Biochemist: A loop proline, flanked by isoleucine and cysteine, marks this site on a metal-binding protein from Alistipes indistinctus. The binder is a nanobody, numbered sequentially along its chain.

Target: MYRTETLTETLPLAELTRRFRNPEKFIAYCRECGRYGHCWACPPYEFDPSEVLAGYTVAWIAGIRIIPDEALRNRLATPEEATEAGREMLARVRAAVDPQLLAIERKHPGSRAFFAGTCFACPEGTCTRHKGIPCRHPDRVRPSLEAFGFDIGAISSELLHNELKWSRDGQLPEYFTLVSALFCAESGDTGTFTLTAQNPIP

Starting nanobody: QLQLVESGGGLVQAGGSMRLSCAASGSTIGLAMGWHRQAPGKQRELVAAIYKDKTYYDDSVKGRFTISRDNTKNTVYLQMNSLKVEDTAVYYCARLDYSKNFRVYWGQGTQVTVSS

Computed backbone of the complex, before any changes:
């Protein structure tokens, strides 16, 4: 159905923040999202994201490029089918990558994972946040970089050297890009970190 | 550094009652506290939670279990009544710290065994 490629970069978190963080701009986008205030991983937070970021000094950025194969593209007849196929590919890759990122976090005290999108820990629409109930899966809930005010587009293009691609004529884009991160208290072993979104996951 | 210590577990007959306690040291209990349980071969599941003034109970324990806290004793409780064999599990106290990017602090767990 698709193949994946991994792009990684390590840099000081202060540099990532200075170059790519604009919370005023990205809070505006979050306020228009249906998950705003309804998902624990999404804004508004009961904490200041800047205070969270102050606990780390190094950022490991991992981009996963998802490249649909030609057979899939040829099979899709409508924009609706293309949208659903894209959603399914993103979810499948996230299901492979998110647990690996949590495993790295567990092996490196003082680190914290940031996922490449919305929370998938609960069935869709069942997050407890709007009911005022604590998260049911506290081991697996993580915010995304964009929810903390980072410009994912600029990170992809300028840091990872990965041009963003857009859908044309209701078709799948040439590829999708997921951007995850691990923030660390020190630069230690970041050179050994890997994420593998293996395409053979049936 | 925060430590959570559960106590009060043990063996009890079906229909009986038991109260679990979770004492915090090194820091306070937080606004979001929960009891989770893990039966052999199953995933850990949220049983009861308290967040500010709201409580939550899994459907399997509603009406039988009550979560409460005493901030002056830095302790959260789980009162378990009308116990069933399927309540047998290791019970974990948890603090979810929303101010720390959803960090969770777990206790070491206390075994509850319900005999028929």
């Amino acid at each position: 159905m698709y193949r994946t490629e991994t792009l990684t970069e390590t840099l000081p978190l202060a540099e990532l923040t200075r170059r790519f963080r604009n919370p005023e701009k990205f809070i505006a986008y979050c306020r228009e999202c249906g998950r705003y205030g309804h998902c624990w991983a999404c804004p508004p937070y009961e904490f200041d994201p800047s205070e969270v970021l102050a606990g780390y000094t190094v950022a490991w950025i991992a981009g996963i490029r998802i490249i649909p194969d030609e057979a899939l593209r040829n099979r899709l007849a409508t924009p609706e089918e293309a949208t659903e196929a894209g959603r399914e590919m993103l979810a499948r890759v996230r299901a492979a990558v998110d647990p690996q990122l949590l495993a790295i976090e567990r092996k490196h005290p003082g680190s914290r994972a940031f996922f490449a999108g919305t929370c998938f820990a609960c069935p869709e629409g069942t997050c407890t946040r709007h009911k005022g109930i604590p998260c049911r899966h506290p081991d697996r809930v993580r915010p995304s970089l964009e929810a903390f005010g980072f410009d994912i587009g600029a990170i992809s293009s300028e840091l990872l050297h990965n041009e963003l691609k857009w859908s044309r004529d209701g078709q799948l884009p040439e590829y999708f890009t997921l951007v995850s991160a691990l923030f660390c208290a020190e630069s230690g072993d970041t050179g050994t970190f890997t994420l593998t979104a293996q395409n053979p996951i049936p | 550094q925060l430590q959570l210590v559960e106590s009060g577990g043990g063996l009890v007959q079906a229909g009986g009652s038991m109260r679990l306690s979770c004492a915090a040291s090194g820091s306070t209990i937080g606004l979001a506290m929960g009891w989770h349980r893990q039966a052999p071969g199953k995933q850990r599941e949220l049983v009861a939670a308290i967040y500010k003034d709201k409580t939550y109970y899994d459907d399997s324990v509603k009406g039988r279990f009550t979560i409460s806290r005493d901030n002056t004793k830095n302790t959260v409780y789980l009162q378990m009544n009308s116990l069933k064999v399927e309540d047998t599990a290791v019970y974990y106290c948890a603090r979810l710290d929303y101010s720390k990017n959803f960090r969770v602090y777990w206790g070491q767990g206390t075994q509850v065994t319900v005999s028929s």

Structural biologist: The structures and outcomes I describe are all predictions, and real binding may differ.

Biochemist: Does Y51R in CDR2, with V104Y in CDR3, improve affinity?

Structural biologist: The starting design has no reliable pose, so its contacts are unknown. Predicted affinity drops. The mutant cannot be placed either, leaving no structural explanation.

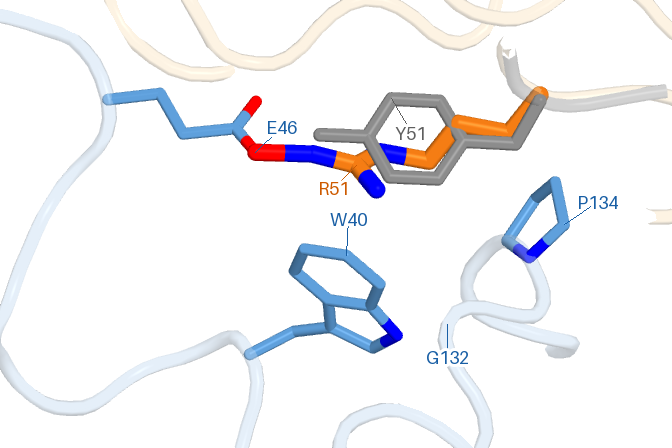
Y51R near target Trp40, Glu46 and Pro134, with the old side chain gray, the new one orange and target residues blue. Dashes in these pictures mark polar contacts in a single prediction; a bond that most other predictions lack is treated as absent in the text.

Biochemist: Is the mutant with A32Q in CDR1 and N101W in CDR3 tighter or looser?

Structural biologist: Again the old contacts are unknown. It is predicted to be tighter and becomes the running best. Gln32 rests on target Pro134 and hydrogen-bonds to the Cys135 backbone, while Trp101 meets a largely hydrophobic target patch including Phe47, Val52 and Phe148. Either substitution could be settling the pose.

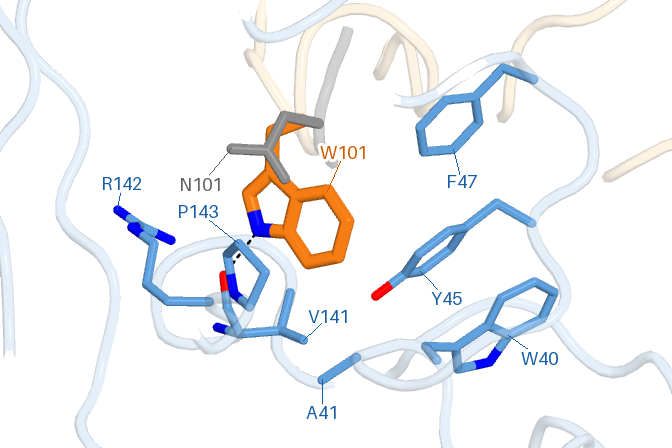
N101W beside target Tyr45, Phe47 and Pro143.

Biochemist: True or false: adding T55R and Y56H in CDR2 leaves binding about equal?

Structural biologist: Thr55 grazes target Ile133 and Pro134; binder Tyr56 lies against both and Arg136. False: modelled binding is worse. No dependable pose remains, and I cannot separate the two effects.

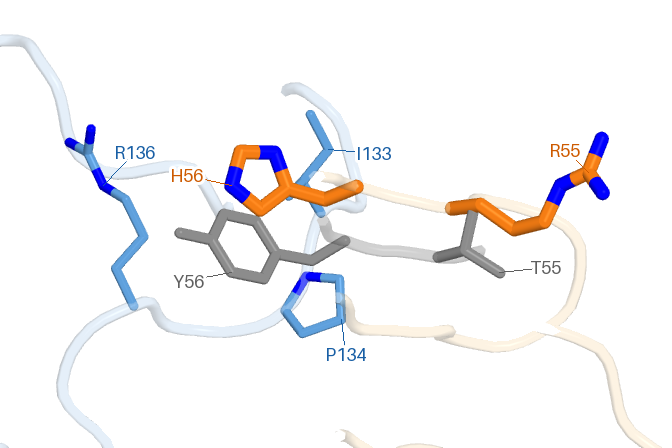
T55R and Y56H beside target Ile133, Pro134 and Arg136.

Biochemist: Is L31V in CDR1 a gain-of-binding substitution?

Structural biologist: Leu31 has no consistent target contact. Yes, the predicted gain is large, and it carries forward. Val31 makes no stable contact either, but binder Phe102 gains target Tyr45 and a backbone hydrogen bond to Arg112, while binder Lys52 loses its salt bridge to target Glu46. The effect is presumably indirect, perhaps through loop positioning.

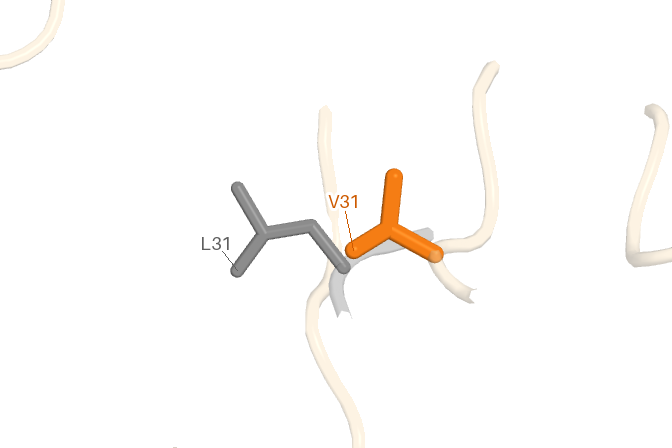
L31V, with no target residue close enough to draw.

Biochemist: If the running best acquires F102Y in CDR3, which way does binding move?

Structural biologist: Phe102 nestles among target Trp40, Ala41, Tyr45, Phe47, Val141 and Pro143. Probably nowhere: predicted binding stays flat, so phenylalanine stays. Tyrosine keeps most of that packing and hydrogen-bonds to the target's Trp40 backbone, which may merely repay the cost of burying a hydroxyl.

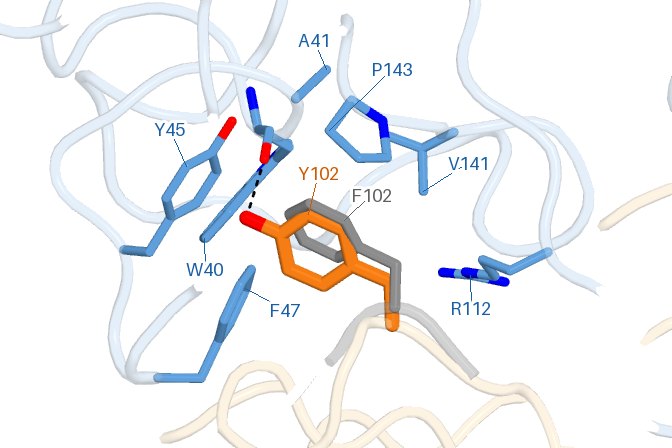
F102Y among target Trp40, Tyr45 and Phe47.

Biochemist: Does Y51L with S99R in CDR3 improve affinity?

Structural biologist: Tyr51 touches target Trp40 and Pro134, and Ser99 touches target Glu46. No, predicted affinity drops sharply. Arginine near glutamate sounds attractive, but the mutant has no trustworthy pose to support such a pairing.

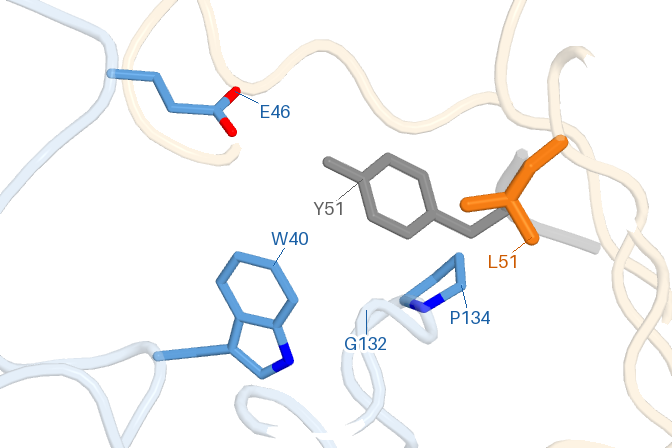
Y51L near target Trp40, Glu46 and Pro134.

Biochemist: Is Q32A with S99K tighter or looser than the running best?

Structural biologist: Gln32 holds target Pro134 and the Cys135 backbone; Ser99 meets target Glu46. Much looser, by prediction. Ala32 keeps the proline contact but cannot make the side-chain hydrogen bond, and Lys99 only brushes target Phe47. Both losses may contribute.

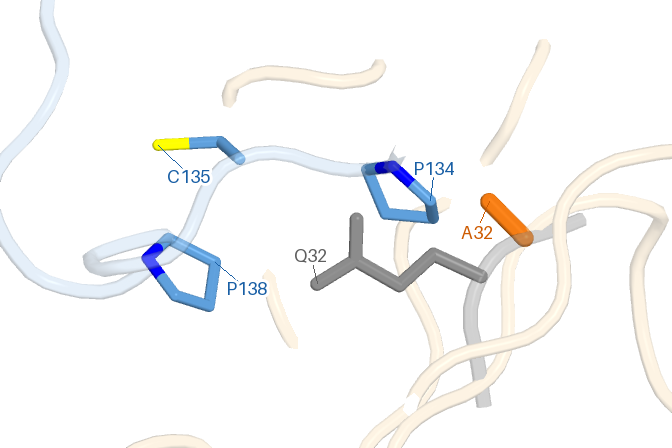
Q32A beside target Pro134 and Cys135.

Biochemist: True or false: Y98I in CDR3 binds about as well as the running best?

Structural biologist: Tyr98 lies against target Trp40 and hydrogen-bonds to the Cys135 backbone. False: computed binding is worse. Isoleucine still reaches Trp40, so the missing hydrogen bond is a likely cause.

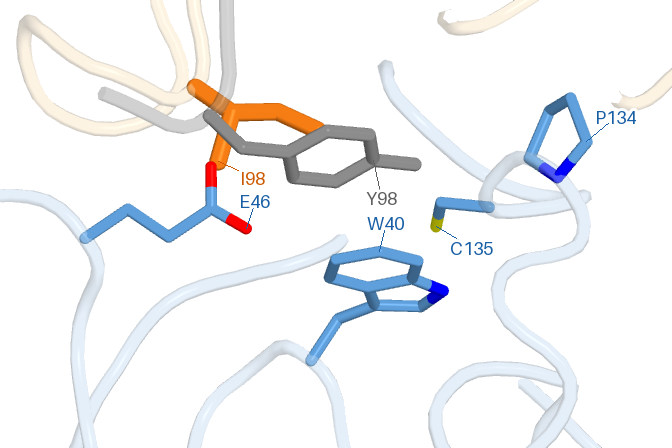
Y98I near target Trp40 and Cys135.

Biochemist: Does K54L in CDR2, with Y98H, count as a gain of binding?

Structural biologist: Lys54 rests on target Gly132, while Tyr98 bridges target Trp40 and Cys135. No, the predicted loss is large. The pose becomes uncertain, so contacts cannot apportion the blame.

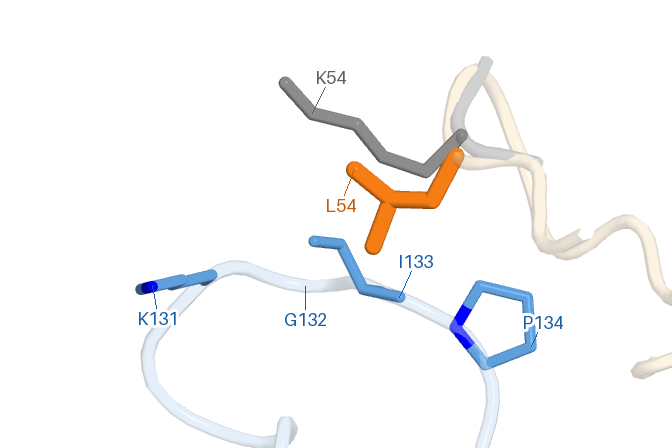
K54L laid onto the earlier design's pose, near target Lys131, Gly132 and Ile133.

Biochemist: Where would Q32F with T55W move binding?

Structural biologist: Gln32 bonds to the target's Cys135 backbone, and Thr55 skims that loop. Far downward, the prediction says. Phe32 touches target Pro134, Trp55 finds no lasting partner, and binder positions 32 and 98 both lose their bonds to Cys135. Bulk apparently cannot replace that polar pairing.

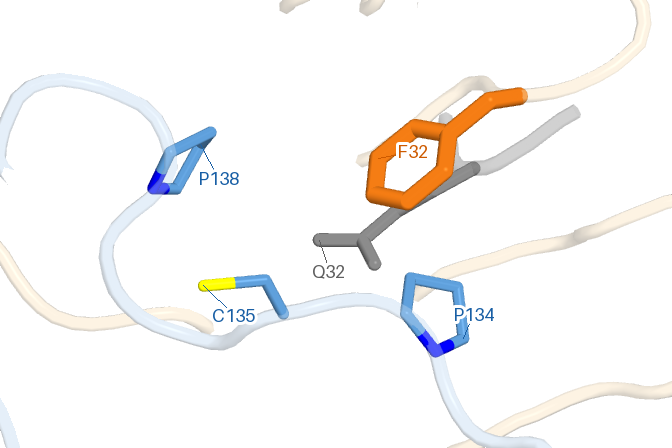
Q32F beside target Pro134, Cys135 and Pro138.

Biochemist: Does combining Y98I and F102Y improve affinity?

Structural biologist: Both existing rings touch target Trp40, with Phe102 covering the neighboring patch too. No, predicted affinity falls steeply. Ile98 scarcely reaches target Phe47, and Tyr102 retains only target Trp40 and Val141. Tyrosine at 102 may be tolerable only while Tyr98 steadies CDR3.

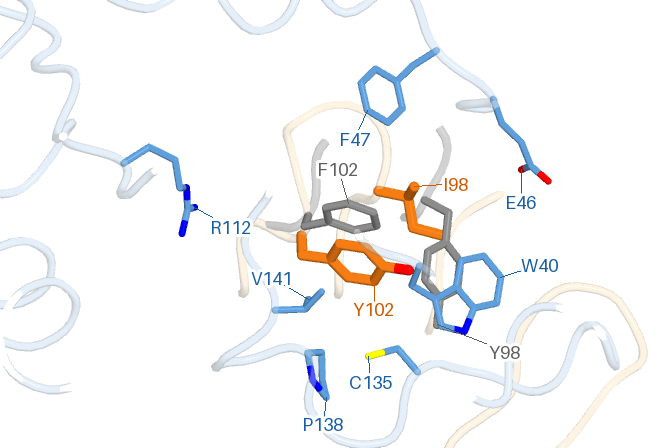
Y98I and F102Y near target Trp40, Phe47 and Val141.

Biochemist: Is A49Y with Y56L, both in CDR2, tighter or looser?

Structural biologist: Binder Ala49 and Tyr56 both touch target Pro134, the tyrosine also meeting target Arg136. Much looser, as modelled. Yet those contacts persist, with Tyr49 adding target Pro138 and Leu56 adding target Ile133. The contacts don't explain this result.

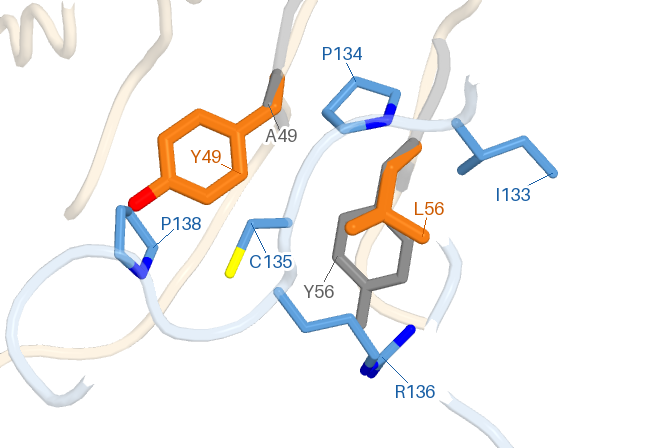
A49Y and Y56L around target Pro134, Arg136 and Pro138.

Biochemist: True or false: Y51V alone leaves binding about equal?

Structural biologist: Tyr51 spans target Trp40 and Pro134. False: predicted binding is far worse. Valine keeps only the proline, and binder Gln32 loses its hydrogen bond. The ring's shape and reach probably help it engage both target loops.

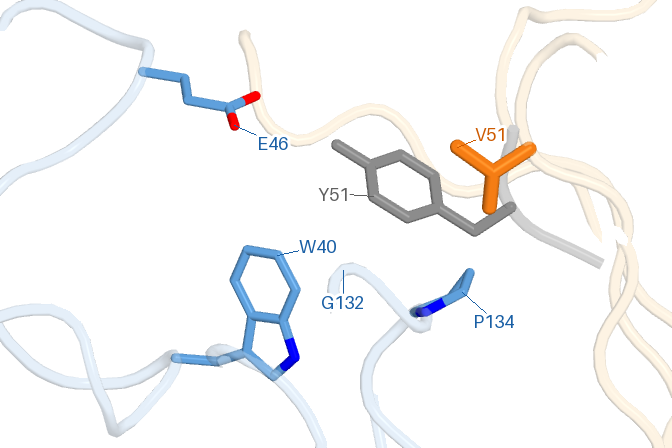
Y51V near target Trp40 and Pro134.

Biochemist: Is A49Y with W101V a gain-of-binding mutant?

Structural biologist: Ala49 meets target Pro134, and Trp101 covers target Phe47, Val52, Arg112, Phe114, Pro143 and Phe148. No, it is expected to lose heavily. Crowding at 49 or lost packing at 101 could matter, but without a credible pose I cannot tell.

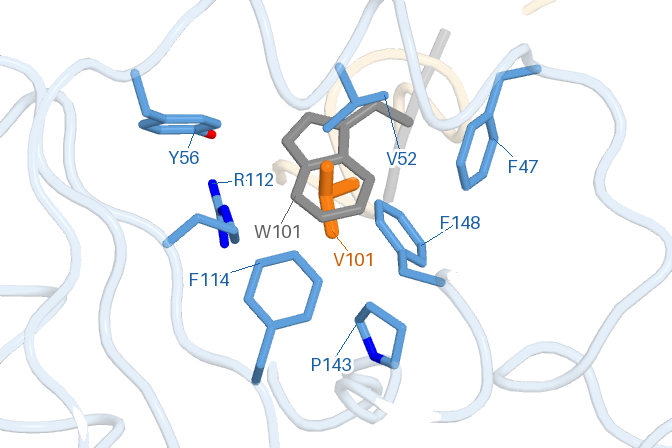
W101V near target Phe47, Val52, Phe114 and Phe148.

Biochemist: If the running best acquires K54G, which way does binding move?

Structural biologist: Lys54 leans on target Gly132. Predicted binding moves far downward. Glycine hardly touches that loop, and binder Tyr56 slips off target Pro134. Lost packing or a floppier CDR2 could be responsible.

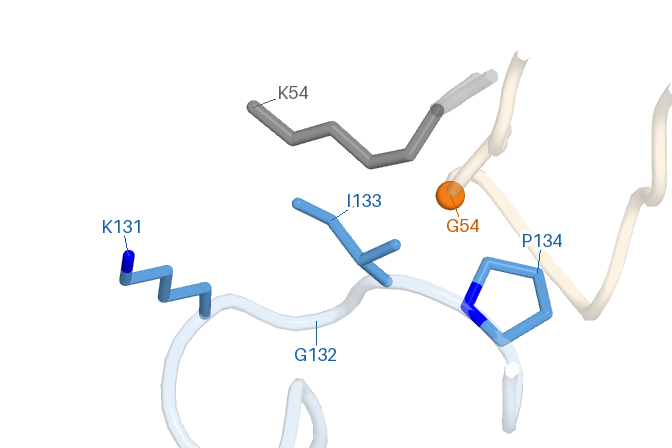
K54G beside target Gly132, Ile133 and Pro134.

Biochemist: Does Y51N with W101I improve affinity?

Structural biologist: Tyr51 contacts target Trp40 and Pro134, while Trp101 sits on the hydrophobic patch. No, computed affinity drops. Ile101 keeps much of that patch, but Asn51 only grazes the tyrosine's partners, and binder Tyr98 and Phe102 lose their hydrogen bonds. Either substitution may be unsettling CDR3.

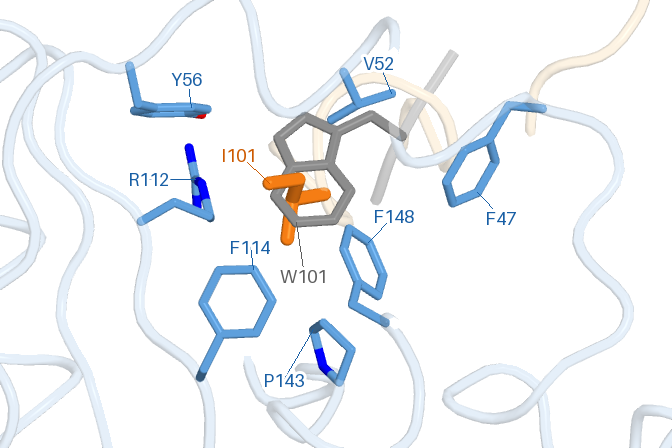
W101I near target Val52, Arg112, Phe114 and Phe148.

Biochemist: Is Q32S with T55N tighter or looser?

Structural biologist: Gln32 engages target Pro134 and the Cys135 backbone, with Thr55 at that loop's edge. Much looser, by prediction. Ser32 just brushes the proline, and Asn55 has no regular partner. Serine is polar but probably too short to make glutamine's bond, though Asn55 may share the blame.

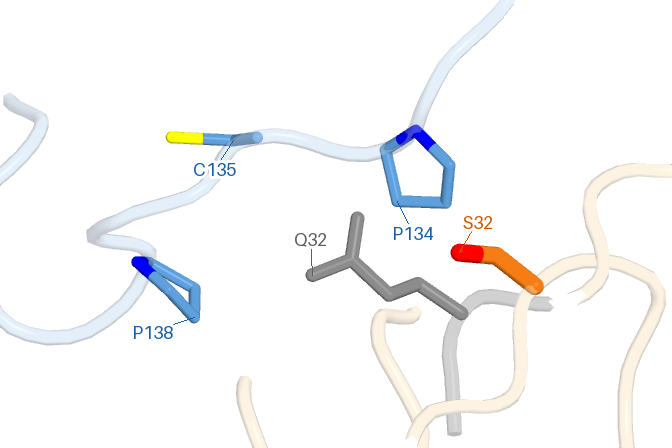
Q32S beside target Pro134, Cys135 and Pro138.

Biochemist: True or false: W101N with V104F binds about as well as the running best?

Structural biologist: Trp101 covers the hydrophobic patch, and Val104 touches target Pro138. False: predicted binding is far better, and both substitutions carry forward. Asn101 retains target Phe47, Val52 and Pro143, and its backbone hydrogen-bonds to target Arg112. Phe104 lies on target Pro138 and Asp139, while binder Leu96 gains target Val141. Aromatic rings stack well on proline, and a smaller residue at 101 may let CDR3 settle, but neither effect is isolated.

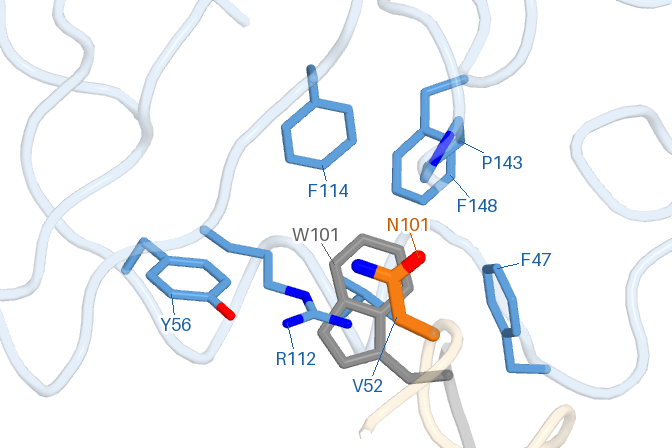
W101N near target Phe47, Val52, Arg112 and Pro143.

Biochemist: Which design ranks highest overall?

Structural biologist: That last mutant, predicted to bind far better than the start. It carries L31V, A32Q and V104F, with position 101 back to its starting asparagine.

Final nanobody: QLQLVESGGGLVQAGGSMRLSCAASGSTIGVQMGWHRQAPGKQRELVAAIYKDKTYYDDSVKGRFTISRDNTKNTVYLQMNSLKVEDTAVYYCARLDYSKNFRFYWGQGTQVTVSS

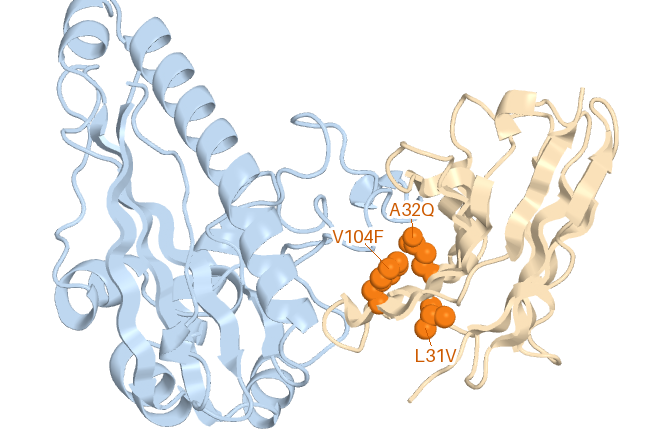
The whole final complex, with the target pale blue, the binder pale orange and side chains that differ from the start as orange spheres.

Biochemist: What does this target want from a binder?

Structural biologist: The predictions favor aromatic packing combined with hydrogen bonds to the target's Cys135 backbone, supplied by binder Gln32 and Tyr98. They favor tyrosine at 51 to span target Trp40 and Pro134, and phenylalanine or tyrosine at 102 against target Tyr45, Phe47 and Val141. Phe104 on target Pro138 does well alongside Asn101, so position 101 need not be bulky. Lysine beats glycine at 54, and valine beats leucine at 31, apparently indirectly.

They disfavor shortening Tyr51 or giving up the hydrogen bonds at 32 and 98. Mutants with bulk at 49 or 55, positive charge at 99, or a replacement for binder Tyr56 also fare poorly, though those warnings, like the one at 32, rest on paired substitutions.